A phenylalanine on one of the target's strands lies at the heart of this site, with the nanobody's CDR3 loop gathered around it. The target is a winged helix-turn-helix protein from an unclassified Streptomyces, possibly just one domain of it. All structures and outcomes below are computed, so however reasonable an effect on binding looks, it has not been measured.

Target sequence: MQAQMAQRMQDKREVWCLYVCIIPGRVAEWPEHYWPASHRGIPTIGQRGRVLKKLGYRRTLGAEPWDWQETEGRGGRVKLFASTEVIADA

Starting nanobody (VHH): QVQLQESGGGLVQAGGSLRLSCTASGRTSSISVMGWFRQAPGKDREFVAAIIWSGSTSDNAGSVKGRFTISRDNAKNTVYLQMNSLKPEDTAVYYCAANLFYIFREDDNYAYWGQGTQVTVSS

Backbone model:
């Protein structure tokens, strides 16, 4: 299964969110973590790893880089997304 | 690359129903989410509904909950927007969009867009 990290809109502000995609299932029940709007920069690999552990997950290949993608948003803004393979920590 | 084609728009009386279709072609295996957005004249584009491409989970905007249903036909690479109890306020161009990530409501995250189909609801 995948974990993904992207910016989501909360109260008219973009905030970083990391979530674990559990399919099939309800999106509202997916494990997720929001960084506060005051968080500066992209969450580090260490910060993402701590969040995954708190959510009950680990990366299947813990040394591998995250997969990054980009798209062009409104007004030519670059939007960044990251993904990694995970498994339940059991 | 993914191409999206909408169909099913048109003129309908208030209280009526329409079903919009969006057919995807190209590298459809890269799609995670399909969404519907709409834009009325002089207004910002707004989220309507989205579904996970596998067809197992969906999300609807509060403004259309209970009236609109998004669904998918796995065999046809097609998503549908069933619109019931239509109101003049639903008049807009409806756009189909595809997202490579599981982000539903933010239009900035959708990489591929259709050209739109007009829905007009008259009294």
């Amino acid at each position: 299964m995948q974990a993904q990290m992207a910016q989501r809109m909360q109260d008219k502000r973009e905030v970083w969110c990391l979530y674990v995609c559990i399919i099939p299932g309800r999106v509202a029940e997916w494990p997720e973590h929001y960084w506060p709007a005051s968080h500066r920069g992209i969450p580090t690999i260490g910060q993402r790893g701590r969040v995954l552990k708190k959510l009950g997950y680990r990366r299947t290949l813990g040394a591998e880089p995250w997969d990054w993608q980009e798209t062009e948003g409104r007004g030519g803004r670059v939007k960044l997304f990251a993904s990694t393979e995970v498994i339940a920590d059991a | 690359q993914v191409q999206l084609q909408e169909s099913g728009g048109g003129l309908v009386q208030a209280g009526g129903s329409l079903r919009l279709s969006c057919t995807a072609s190209g590298r459809t295996s890269s799609i995670s989410v399909m969404g519907w957005f709409r834009q009325a004249p002089g207004k910002d584009r707004e989220f309507v509904a989205a579904i996970i491409w596998s067809g197992s989970t969906s999300d609807n905007a509060g403004s259309v909950k209970g009236r609109f249903t998004i669904s998918r036909d796995n065999a046809k690479n097609t998503v549908y927007l069933q619109m019931n109890s239509l109101k003049p306020e639903d008049t807009a161009v409806y756009y189909c969009a595809a997202n490579l990530f599981y982000i539903f409501r933010e239009d900035d995250n959708y990489a591929y867009w259709g050209q739109g189909t007009q829905v007009t609801v008259s009294s």

Numbering runs sequentially along each chain, with no antibody scheme. The phenylalanine is target F81, flanked by a hydrophobic patch (C21, I23, V27, W30) and a basic region (R74, R77, K79). Each mutant is made from and compared with the working design, meaning the best one so far.

## Mutant 1: Y102P

Y102P, in CDR3, scores below the starting design. The tyrosine rests against target Q4, C21, I23 and W30, and its backbone hydrogen-bonds to Q4. With proline, no reliable pose emerges. Proline removes the aromatic ring and the backbone NH while constraining the loop, and any of these could be responsible.

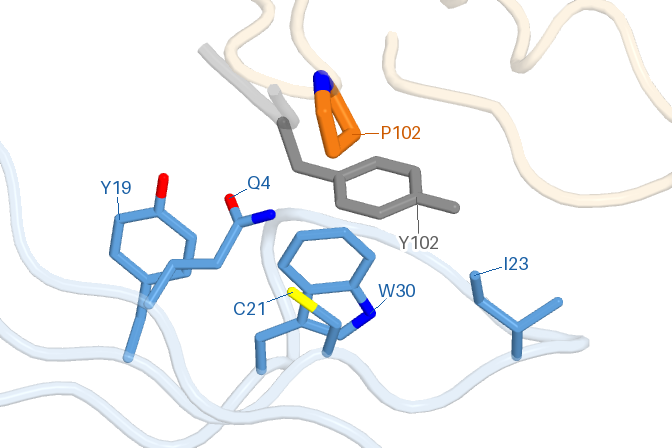
Y102P beside target Q4, C21, I23 and W30, with the old side chain gray, the new one orange and target residues blue. Throughout, dashed lines are the polar contacts of just the one model drawn; the text follows the consensus of the predictions, so the two can differ.

## Mutant 2: S56A

S56A is predicted to be tolerated, with no gain. Neither serine nor alanine holds a lasting contact with the target from this CDR2 position, so the hydroxyl seems dispensable. The working design keeps serine.

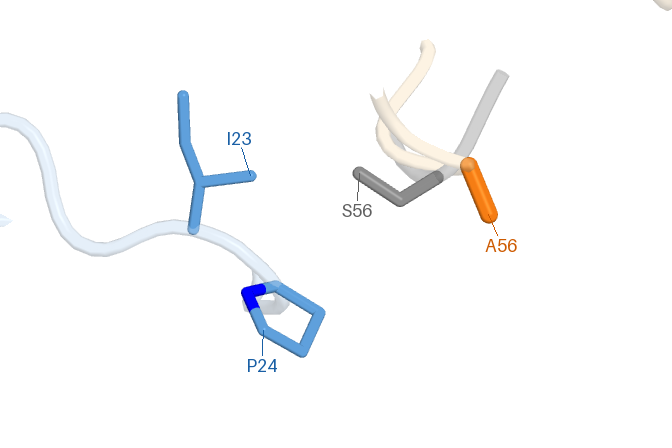
S56A, shown with target I23 and P24.

## Mutant 3: D108Y

D108Y is predicted to destabilize the complex. This CDR3 aspartate lies against target G73, R74 and K79, forming a salt bridge with R74 and a hydrogen bond to its backbone, though it also sits near the acidic E14. The tyrosine version cannot be placed with confidence. Lost charge and added bulk are both plausible causes.

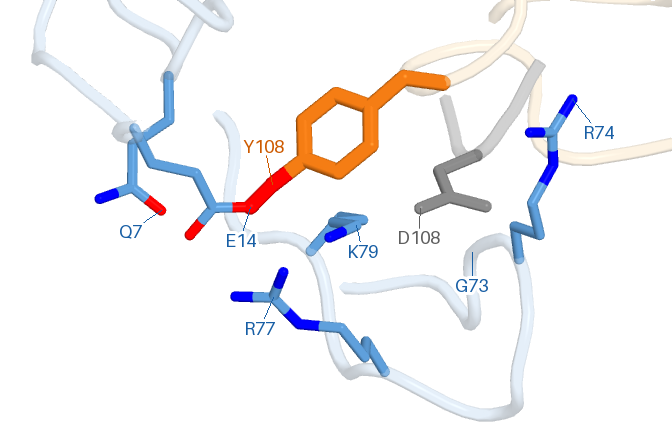
D108Y among target E14, G73, R74, R77 and K79.

## Mutant 4: N109F

N109F scores level with the working design and is not kept. The CDR3 asparagine touches target F81, whereas phenylalanine leans on A6 and K79. Elsewhere, binder E106 gains a salt bridge to target R8, but binder F101 and I103 let go of target Q4 and A6, respectively. Gains and losses may simply cancel.

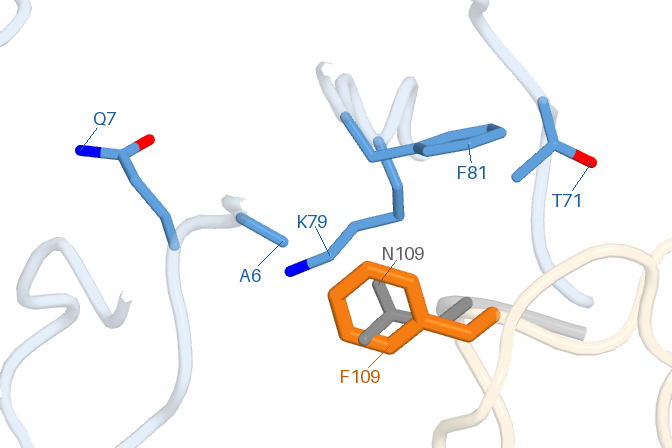
N109F near target A6, K79 and F81.

## Mutant 5: I103F

The modelled interaction gets weaker with I103F. Isoleucine at this CDR3 position fits among target A6, Y19 and F81, and the phenylalanine mutant has no dependable pose. The space probably suits a compact branched side chain better than a rigid ring.

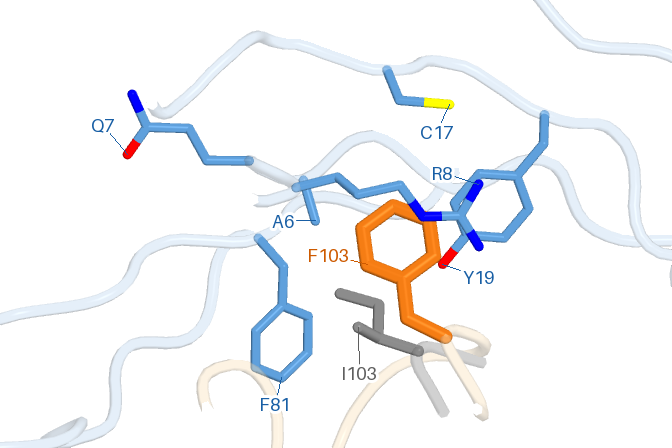
I103F with target A6, R8, Y19 and F81.

## Mutant 6: D108E

D108E leaves the modelled interaction about as strong as before. Glutamate still lies against target G73, R74 and K79, near E14. It loses the salt bridge and hydrogen bond to R74 but adds a backbone hydrogen bond to target T71. Negative charge near the basic region may therefore matter more than one exact pairing. Aspartate stays.

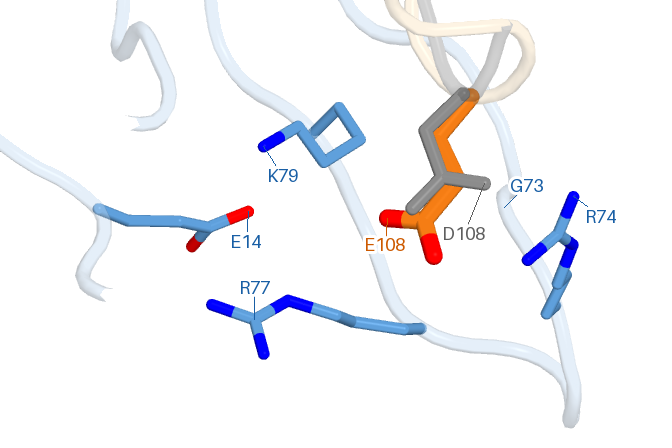
D108E alongside target E14, G73, R74 and K79.

## Mutant 7: D108L

D108L is inferior by the score. Leucine branches much like aspartate but cannot reproduce its polar bonds to target R74, and the binder's placement becomes uncertain. Together with the tyrosine and glutamate results, this suggests that the position needs a carboxylate.

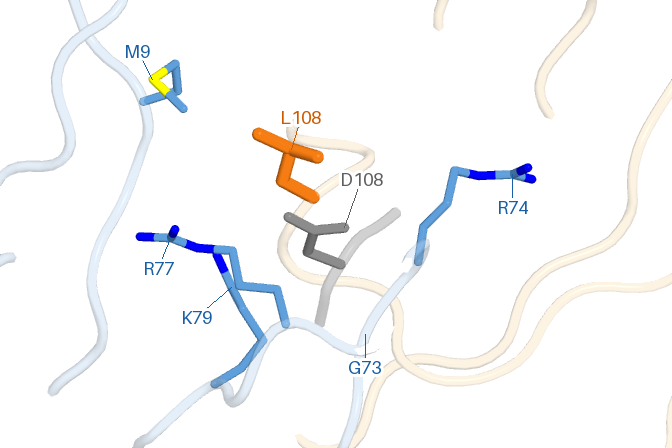
D108L with target G73, R74, R77 and K79.

## Mutant 8: S56I

S56I makes no real difference to the score and is set aside. Isoleucine, although larger and more hydrophobic than serine, also finds no consistent partner on the target. As with alanine, the position appears to lie outside the working interface.

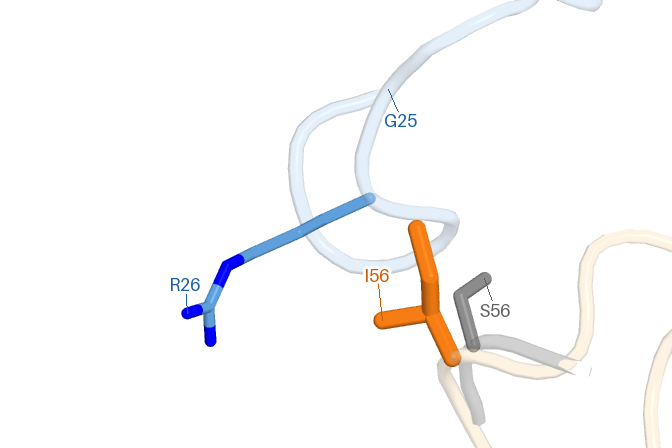
S56I with target G25 and R26, the old binder superimposed on the new pose.

## Mutant 9: Y102L

Y102L is predicted to be damaging. The tyrosine's seat on target Q4, C21, I23 and W30 gives way to a poorly defined complex. Leucine keeps the backbone NH that proline lacks, so the side chain itself seems to matter, and hydrophobicity alone looks insufficient.

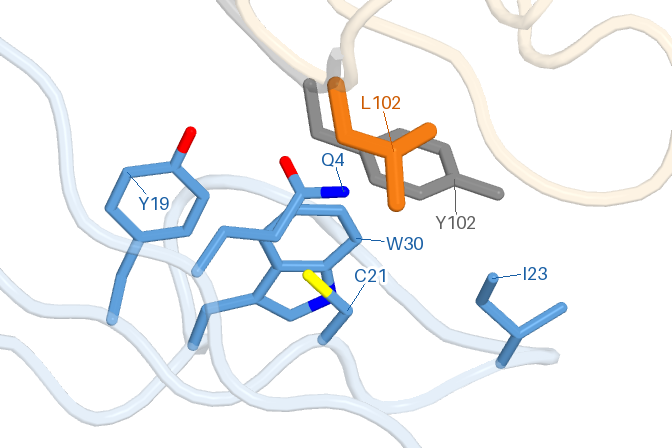
Y102L beside target Q4, C21, I23 and W30.

## Mutant 10: D107L

D107L scores below the working design. This CDR3 aspartate forms its own salt bridge with target R74, and with leucine no convincing pose is found. The likely reading is that the neighbouring binder D108 cannot make up for the missing charge.

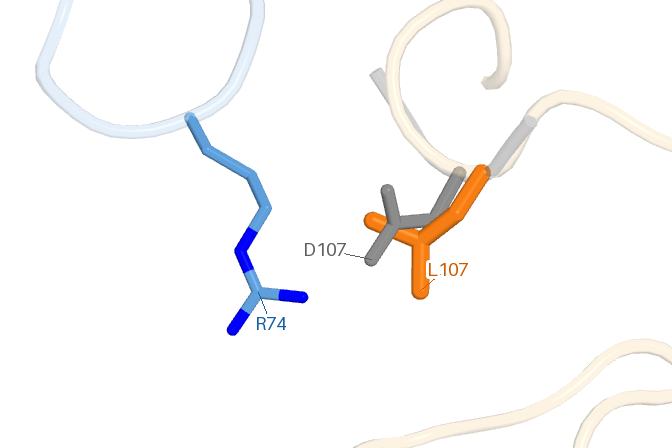
D107L and target R74.

## Mutant 11: Y102R

Y102R is predicted to be tolerated, scoring about the same. Arginine preserves the backbone hydrogen bond to target Q4 and the packing against Q4, C21, I23 and W30. Meanwhile, target W30 gains contact with binder F104 and loses it with binder I52. A long side chain with a flat end presumably covers this surface in a way leucine and proline cannot. Tyrosine is retained.

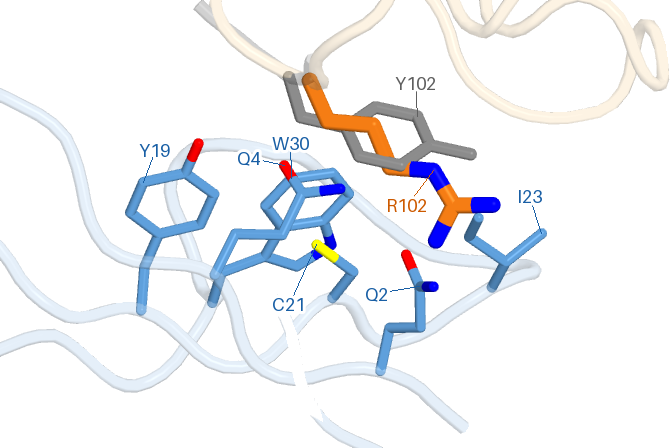
Y102R with target Q2, Q4, C21, I23 and W30.

## Mutant 12: N109W

N109W is predicted to stabilize the complex and enters the working design. Where asparagine meets only target F81, tryptophan spans A6, T71, K79 and F81. Binder D108 also gains a salt bridge to target K79 and is no longer close to E14, although binder F101 and I103 lose their contacts with target Q4 and A6. The indole seems broad enough to reach new surface while holding on to F81, which phenylalanine does not manage.

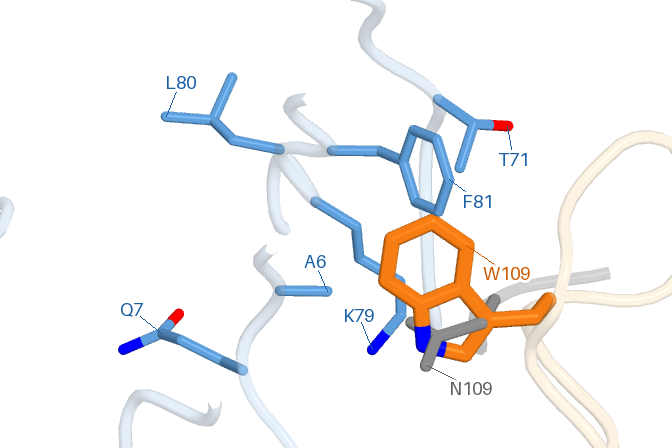
N109W against target A6, T71, K79 and F81.

## Mutant 13: W109L

With W109L, the modelled interaction gets weaker. The tryptophan's spread across target A6, T71, K79 and F81 is replaced by an unreliable pose. Leucine is probably too small to cover that stretch of strand surface, so tryptophan stays.

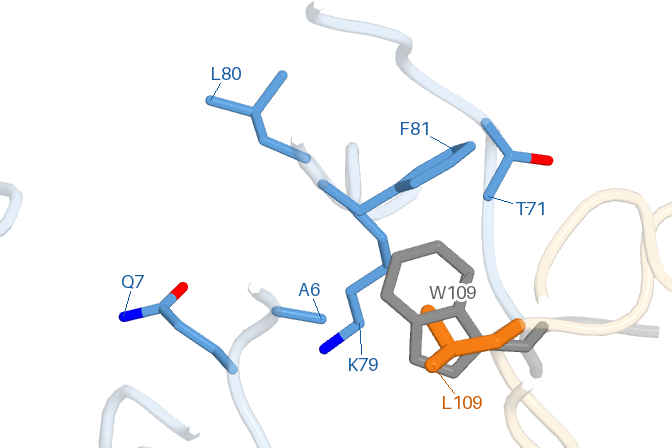
W109L near target A6, T71, K79 and F81.

## Mutant 14: S58K

S58K is neither superior nor inferior by the score, and is not carried forward. The CDR2 serine only grazes target V27, and lysine merely brushes G25, R26 and V27. Binder I103 loses contact with target F81 at no apparent cost. Position 58 looks peripheral.

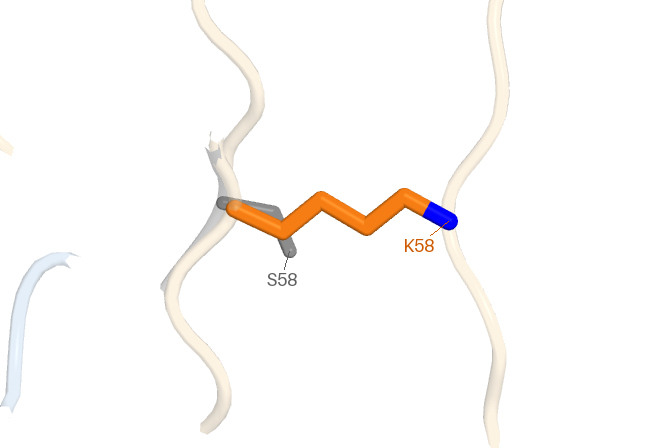
S58K, with no target residue near enough to draw.

## Mutant 15: F101L

F101L scores far above the working design and is adopted. In CDR3, phenylalanine contacts target Q69, T71 and F81, while leucine keeps only F81. Elsewhere, binder I103 reaches target R8, and binder D108 gains a salt bridge to target R77 while returning near E14. Some contacts disappear, including a backbone hydrogen bond from binder Y102 to target Y19. The smaller side chain may let the loop settle more comfortably, but the contacts alone do not explain so large a gain.

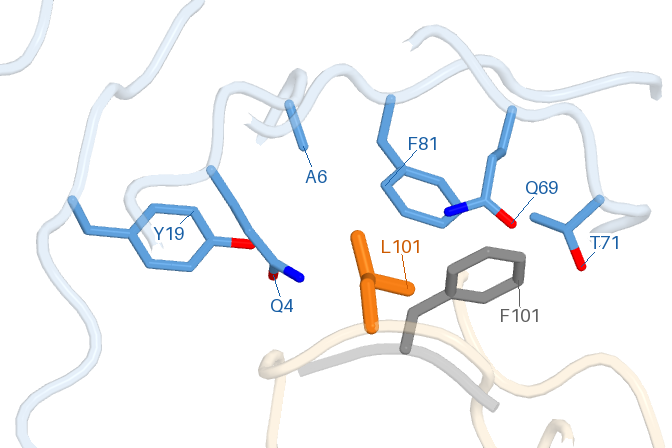
F101L among target Q4, Y19, Q69, T71 and F81.

## Mutant 16: E106Q

E106Q is predicted to be severely damaging. Glutamine keeps this CDR3 residue's packing against target R8 and its hydrogen bond to the M9 backbone, but loses the salt bridge to R8. Binder I103 also parts from target R8, and binder D108 from target R77. Since glutamate and glutamine have nearly the same shape, the missing charge is the likely cause.

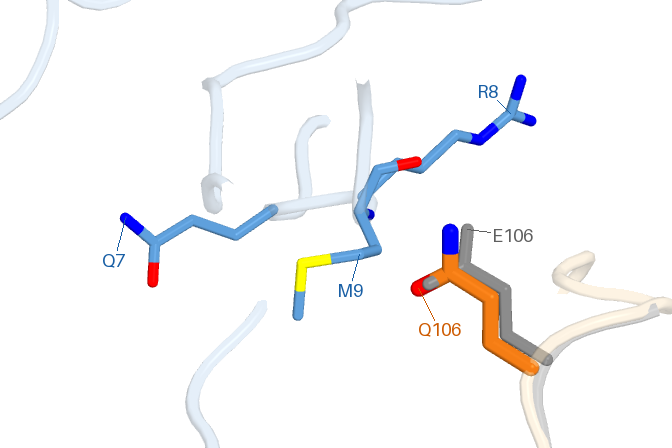
E106Q beside target Q7, R8 and M9.

## Mutant 17: Y110I

Y110I is far inferior by the score. The CDR3 tyrosine makes only glancing contact with target E72, yet the isoleucine mutant has no trustworthy pose. Direct contacts do not account for this, and the tyrosine may instead support the loop's shape.

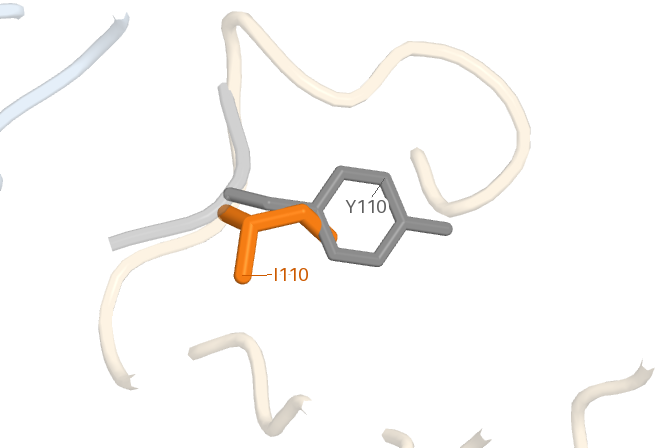
Y110I, with no target residue close enough to show.

## What this target wants

The best design is N109W+F101L, which scores far above the start and has a confidently predicted interface.

Final sequence: QVQLQESGGGLVQAGGSLRLSCTASGRTSSISVMGWFRQAPGKDREFVAAIIWSGSTSDNAGSVKGRFTISRDNAKNTVYLQMNSLKPEDTAVYYCAANLLYIFREDDWYAYWGQGTQVTVSS

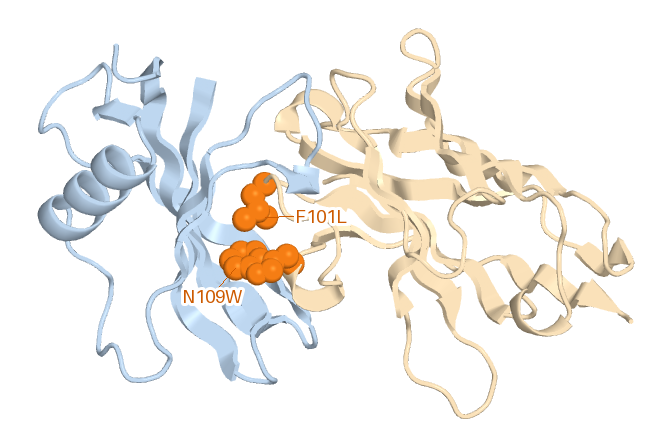
The final complex, with the target pale blue, the binder pale orange and the side chains changed by N109W+F101L as orange spheres.

The predictions favor an interface carried by CDR3, with side chains sized to each spot. Around target F81, that means a broad tryptophan at binder position 109 and leucine in preference to phenylalanine at 101. Position 103 suits a compact isoleucine against target R8 and Y19. Position 102 needs a long, flat-ended side chain, tyrosine or arginine, over the hydrophobic patch, which the untested binder residues I52 and F104 also contact.

They also favor acidic residues at binder positions 106 to 108. In the final model, E106 pairs with target R8, D107 with R74, and D108 with R77 and K79.

Avoid neutralizing those acids, putting a ring at 103, using proline or leucine at 102, or shrinking 109 to leucine. Keep binder Y110 despite its minimal contact with the target. The edits tried at CDR2 positions 56 and 58 are predicted to be tolerated but bring no benefit.